Engineer: The target is a putative acyltransferase from Cyanobacteriota.

Its sequence is: MPDVIIRIAQIPTEFPAIAAIRKTVFQEEQAVDPLLEFDGKDETSDHLIAYLNHQAVGTARIRYLDQQTAKIERLAVLSVARGQGIGRKMMEKALEVVASYNISEVIIHAQVYIKPLYQTLEFIEVGDIFIEAGIPHIEMRKKLK

The starting antibody Fv is: VH: QVQLQESGPGLVKPSETLSLTCTVSGFSLWGFLWHWVRQAPGKGLEWLGVIWLEDSTKYNTPFTSRLTISVDTSKNQFSLKLSSVTAADTAVYYCARSEDTALSHWGQGTLVTVSS VL: EIVLTQSPDFQSVTPKEKVTITCRASQSIGTLLHWYQQKPDQSPKLLIKHASTLESGIPSRFSGSGSGTDFTLTINSLEAEDAATYYCQQSLKLPVTFGQGTKLEIK

Folding the sequences together gives this model.
Amino acid sequence: MPDVIIRIAQIPTEFPAIAAIRKTVFQEEQAVDPLLEFDGKDETSDHLIAYLNHQAVGTARIRYLDQQTAKIERLAVLSVARGQGIGRKMMEKALEVVASYNISEVIIHAQVYIKPLYQTLEFIEVGDIFIEAGIPHIEMRKKLK
Amino acid sequence: QVQLQESGPGLVKPSETLSLTCTVSGFSLWGFLWHWVRQAPGKGLEWLGVIWLEDSTKYNTPFTSRLTISVDTSKNQFSLKLSSVTAADTAVYYCARSEDTALSHWGQGTLVTVSS
Amino acid sequence: EIVLTQSPDFQSVTPKEKVTITCRASQSIGTLLHWYQQKPDQSPKLLIKHASTLESGIPSRFSGSGSGTDFTLTINSLEAEDAATYYCQQSLKLPVTFGQGTKLEIK
């Protein structure tokens, strides 16, 4: 049985692991420019970290836009750990975390190819497809409560 | 609040290596991009390069053979070395941090003169 | 490399007038353009990010507009302390590039 642990990361101690995952997935695999990827908002955000068999393999960033709205972004899973539901489990944990802060709405800018994952979590598409960092995206929202 | 401060020799002889250090206070280096920019007297701003994650770098094309940017996380510093300098490398050198893709925080700058 | 061309290179201006500086990009950069002010013997200071967002602490007489390839910095009622050189900067991709600068002097 694989050992999967998903929790709020200890910052700054675990940030090197988070940053390495994001570099691998966004900058190396997806060719996202580092200027866009490291935007200076990491210090004021919550971060999730996923461990598979004691190895850091996934992350997501939770940014609080105001007292009622959070954005979940920077969802990444290393290729060696994909196909095991870790991305979904991180989203479920993120929704649990933001609900505990009395957040009533969650926003994502989903890469279009992964849209089905978010639909199964009851996110609803809003607006049209747009290009961000050279990749097609769509805004999706989920109301809590 | 982040503060950036350049330090290093103000005079460098032609053909030698220009070496500068940027000391960062108030924040750790992780999670940001750290830039070097220079400005020759009376001229515009010229971006030299950037470092992130201790050893990931991108250099402006004219400098790829002469420029090295490095980090010392134990001192919260990043450094610039520019080899084989000429009088054309005389400039004020700035370190900077980017946020939201903009260079939002700058050091005060240090003049480096390349002269015999 | 994305080339940024500013206009004008130099302008002599009268206090209280409206001043407009333009920046043209060699390809579409969306809204990933930033404006800086540099006074003599000082470091550049970020004024406007993402074409139109005014930085905290910057006077409201400064504004920015544009997207794609054409961008404008406006000073709506020029003050004497606004005499400086202004630069645009693109951040769509590395390498970072700056416009050549626009110098404003007071008549």

Analyst: All structures and binding effects here are computed predictions, which only experiments could confirm.

Engineer: Numbering sequentially along each chain, what does VL L94V do?

Analyst: It is inferior to the starting design by the score. VL Leu94, in CDR-L3, rests against target Asp33, Pro34 and Leu35, with a backbone hydrogen bond to that aspartate. Shorter, beta-branched valine may fit this patch poorly, but the variant cannot be placed reliably. The starting design remains the current lead.

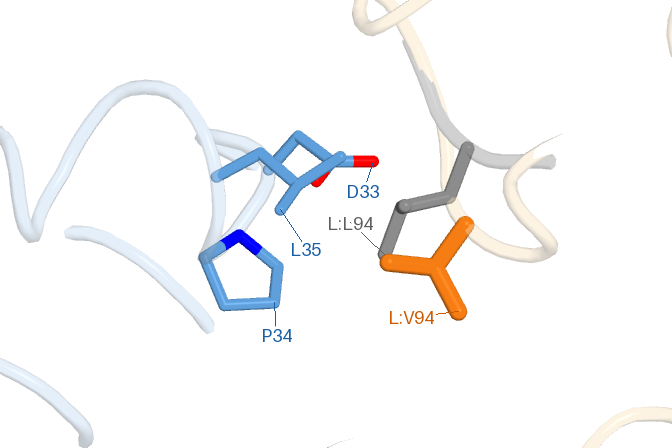
VL L94V is shown with the old side chain in gray, the new one in orange, and target Asp33, Pro34 and Leu35 in blue. The close-ups each come from a single predicted structure, whose polar contacts are dashed; the description keeps to bonds found in a majority of the models.

Engineer: What about VH L53A?

Analyst: The modelled interaction gets weaker. VH Leu53, in CDR-H2, lies against target Ala19, Lys23 and Phe38. Alanine probably offers too little nonpolar surface to span them, although the variant's own contacts are uncertain.

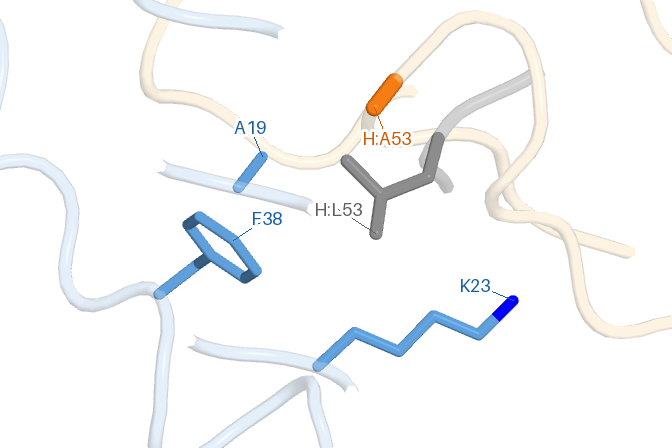
VH L53A appears with target Ala19, Lys23 and Phe38.

Engineer: And VL K93G?

Analyst: By the score, this variant is inferior. VL Lys93, in CDR-L3, only grazes target Asp33 and Leu35, and no dependable arrangement emerges with glycine. The contacts leave this result unexplained.

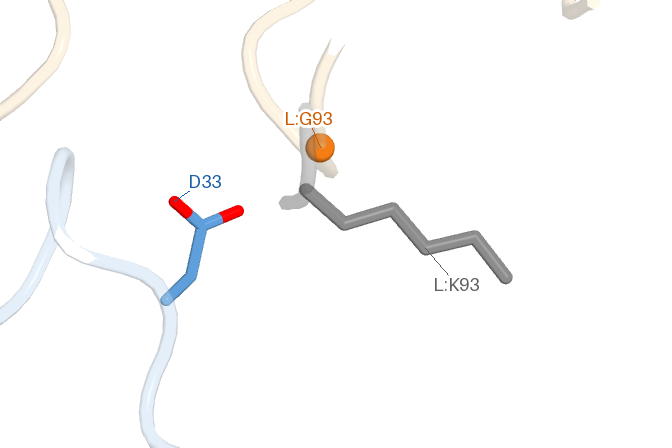
VL K93G is drawn beside target Asp33.

Engineer: How does VH D100R fare?

Analyst: It weakens the modelled interaction. VH Asp100, in CDR-H3, shares a backbone hydrogen bond with target Asp39, despite their like charges, and forms a salt bridge with target Lys41. Arginine could relieve one repulsion while creating another and adding bulk. That is an inference, since the variant's placement is unclear.

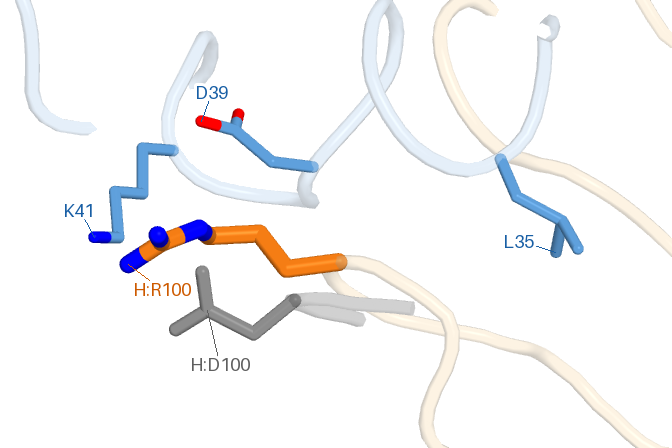
VH D100R is laid onto the earlier design's pose, with target Leu35, Asp39 and Lys41.

Engineer: What happens with VH T101S?

Analyst: It is superior by the score and becomes the current lead. VH Thr101, in CDR-H3, contacts target Leu35 and Leu36. Serine keeps only the Leu35 contact but adds a hydrogen bond between their backbones, so losing a methyl group may let the loop settle closer.

Nearby, VH Glu99 now meets target Asp39 and Gly40, and the backbone bond of VH Asp100 moves from target Asp39 to Phe38. VL Leu94 loses both its bond and its packing with target Asp33.

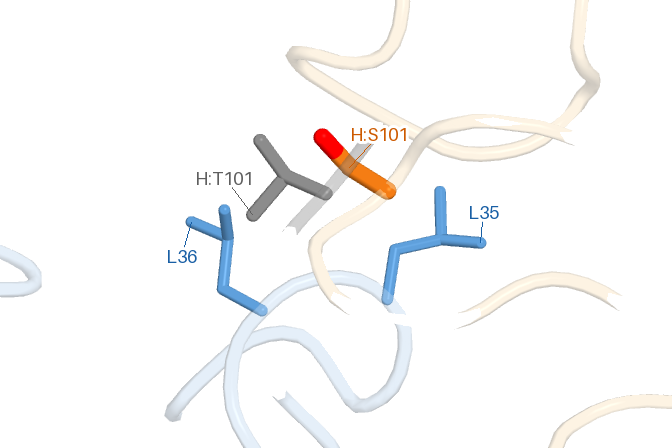
VH T101S is shown with target Leu35 and Leu36.

Engineer: On that background, what does VH S56R do?

Analyst: The modelled interaction becomes weaker. VH Ser56, in CDR-H2, hydrogen-bonds to target Lys23. Arginine would bring a long, positive side chain near that positive lysine, a plausible cost, though there is no trustworthy structure to show it.

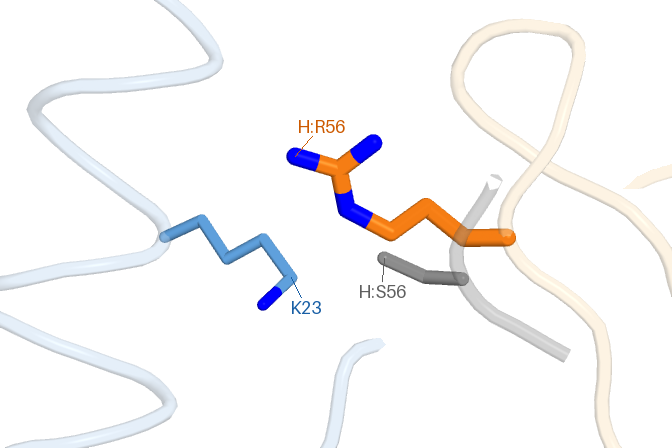
VH S56R appears beside target Lys23.

Engineer: How about VL K93Y?

Analyst: That variant is far inferior by the score. In the current lead, VL Lys93 merely brushes target Asp33, and how the tyrosine variant sits is unresolved. Since glycine also loses ground, lysine may contribute through its charge or the loop's shape, but its slight contact cannot explain so large a drop.

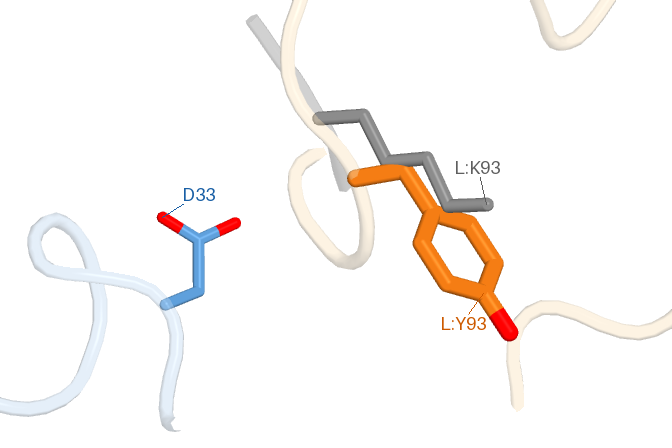
VL K93Y is drawn with target Asp33.

Engineer: What comes of VH S101G?

Analyst: The modelled interaction gets stronger, and this mutation is carried forward. Glycine gives up serine's packing against target Leu35 but keeps the backbone hydrogen bond. VL Val96 now contacts that leucine, while VL Leu94 regains its backbone bond to target Asp33 and packs against target Pro34. The trend from threonine to serine to glycine suggests that room for the backbone matters more here than a side chain.

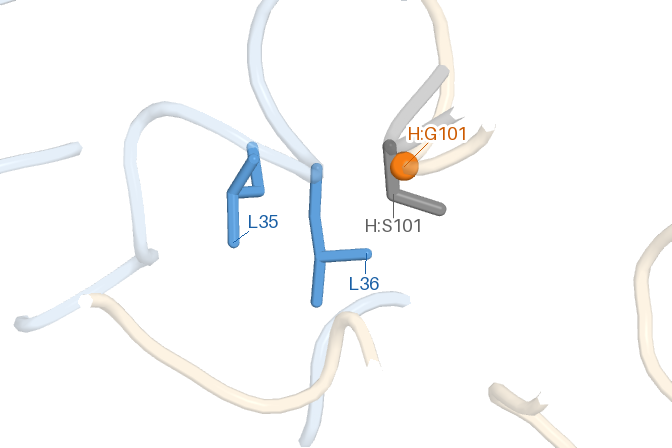
VH S101G is shown alongside target Leu35 and Leu36.

Engineer: And VH F32L?

Analyst: It is inferior to the current lead by the score. VH Phe32, in CDR-H1, lies against target Gly40, whereas leucine only skims target Phe38 and Gly40. A flat ring probably covers the exposed backbone at glycine better. An added contact between VH Trp30 and target Pro16 does not make up the difference.

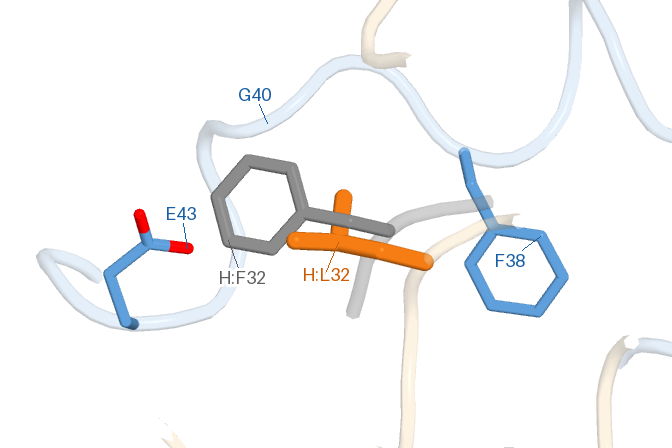
VH F32L appears with target Phe38, Gly40 and Glu43.

Engineer: What about VH F32Y?

Analyst: Superior by the score, this variant takes over as the current lead. Tyrosine preserves the ring's contact with target Gly40 and adds a hydrogen bond to target Glu43. Its hydroxyl, a good donor to a carboxylate, is the likely source of the gain.

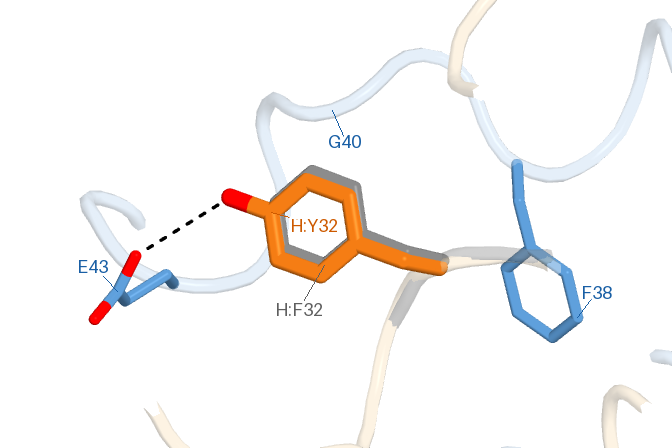
VH F32Y appears with target Phe38, Gly40 and Glu43.

Engineer: How does VH W30I compare?

Analyst: It gives a weaker modelled interaction. VH Trp30, in CDR-H1, sits against target Phe15 and Pro16 on a helix. Isoleucine touches target Pro12, Phe15, Asp42 and Glu43 instead. The broad indole seems better matched to the phenylalanine and proline rings than a smaller nonpolar group lying partly against acidic residues.

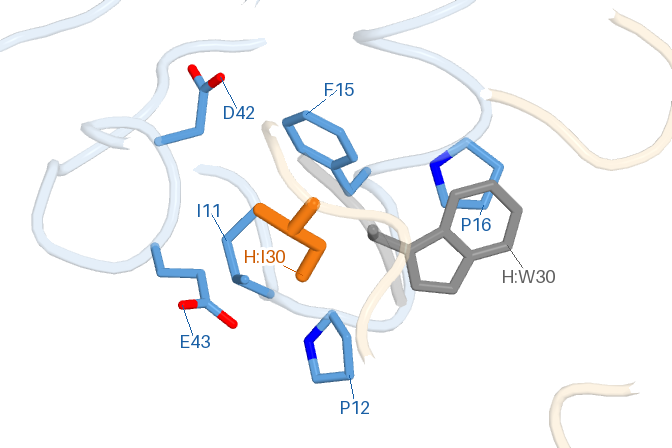
VH W30I is drawn among target Pro12, Phe15, Pro16, Asp42 and Glu43.

Engineer: What does VH D100I do?

Analyst: The modelled interaction gets much weaker. In the current lead, VH Asp100 contacts target Asp39 and bonds to the backbone of target Phe38. Isoleucine keeps both interactions and also reaches target Leu36. Elsewhere, VH Leu53 gains contact with target Phe38, and VH Glu99 loses target Gly40.

These shifts hardly explain the size of the loss. Given the arginine result, aspartate's charge or compact, polar shape may matter.

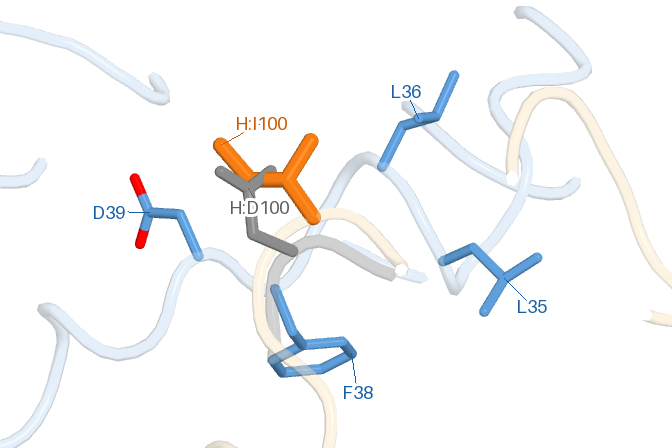
VH D100I is shown with target Leu35, Leu36, Phe38 and Asp39.

Engineer: And VH Y32V?

Analyst: By the score it is far inferior. VH Tyr32 covers target Gly40 and bonds to target Glu43, while valine holds no consistent contact with the target. It is presumably too short, and it has no hydroxyl to offer.

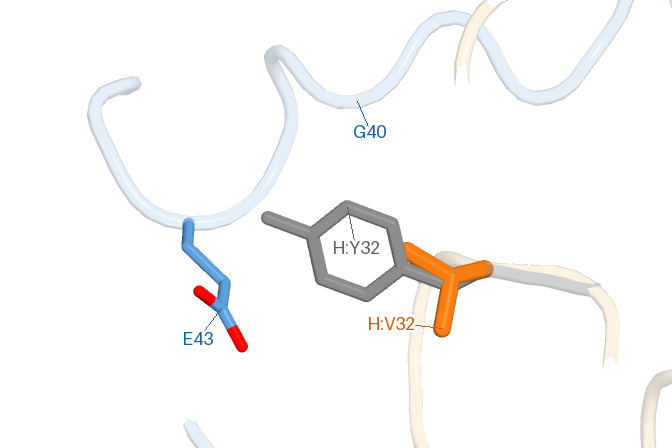
VH Y32V is drawn with target Gly40 and Glu43.

Engineer: What happens with VH L53W?

Analyst: This mutation greatly weakens the modelled interaction. VH Leu53 nestles against target Ala19 and Lys23, but tryptophan leaves both for target Pro16, probably because it is too bulky for that spot. With alanine also inferior, a medium-sized side chain appears to suit this helix face.

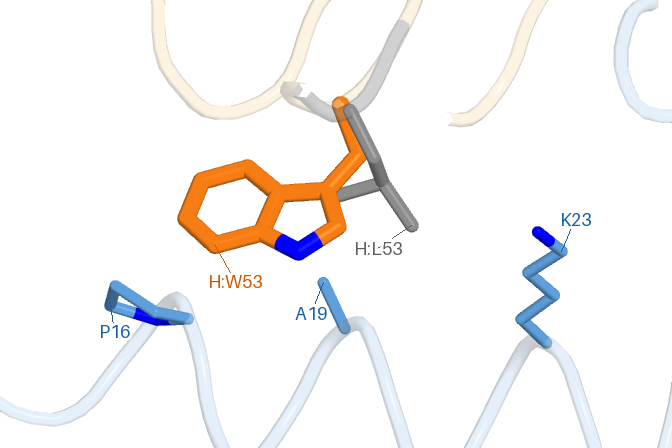
VH L53W appears alongside target Pro16, Ala19 and Lys23.

Engineer: How does VH Y32A fare?

Analyst: It is inferior by the score, and by a wide margin. Tyrosine's contacts with target Gly40 and Glu43 vanish, leaving alanine faintly touching target Phe38. As with leucine and valine, the missing ring and hydroxyl are the likely cause.

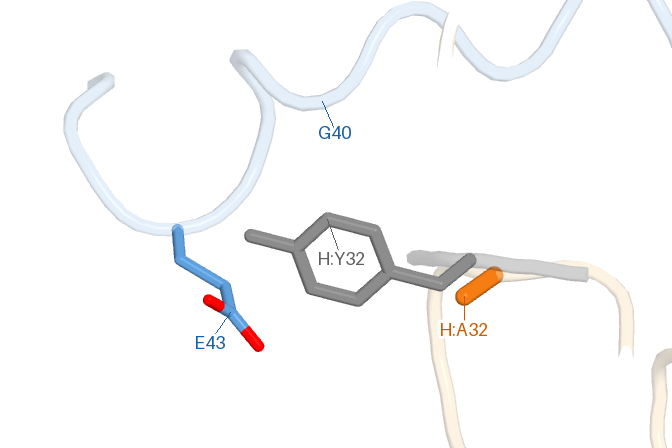
VH Y32A is shown with target Gly40 and Glu43.

Engineer: Which design is best overall?

Analyst: The one carrying VH F32Y and VH T101G, the latter reached through serine. It is far superior to the start by the score, and its interface is predicted with moderate confidence.

Its sequence is: VH: QVQLQESGPGLVKPSETLSLTCTVSGFSLWGYLWHWVRQAPGKGLEWLGVIWLEDSTKYNTPFTSRLTISVDTSKNQFSLKLSSVTAADTAVYYCARSEDGALSHWGQGTLVTVSS VL: EIVLTQSPDFQSVTPKEKVTITCRASQSIGTLLHWYQQKPDQSPKLLIKHASTLESGIPSRFSGSGSGTDFTLTINSLEAEDAATYYCQQSLKLPVTFGQGTKLEIK

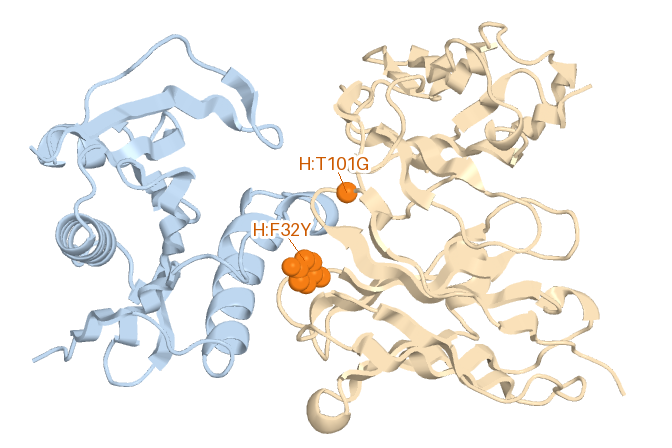
The whole final complex shows the target in pale blue and the binder in pale orange, with orange spheres for VH F32Y and VH T101G.

Engineer: So what does this target want from a binder?

Analyst: The predictions favor a close fit along the target stretch from Asp33 to Glu43. Glycine at VH 101 and aspartate at VH 100 pair with the backbone of target Leu35 and Phe38, and tyrosine at VH 32 supplies a ring for target Gly40 and a hydroxyl for target Glu43. Leucine at VL 94 covers target Pro34 and Leu35. VH Leu33, VH Trp52, VL Leu32 and VL Val96 add nonpolar packing along this stretch, though no variant tests them.

Against the target helix from Phe15 to Lys23, they favor a broad aromatic at VH 30, a medium nonpolar side chain at VH 53 and a small hydrogen-bonding one at VH 56.

They argue against aliphatic residues at VH 32, added bulk at VH 101, very small or very large residues at VH 53, arginine at VH 56 and valine at VL 94. They also favor keeping VH Asp100 and VL Lys93, whose predicted importance exceeds what their contacts suggest.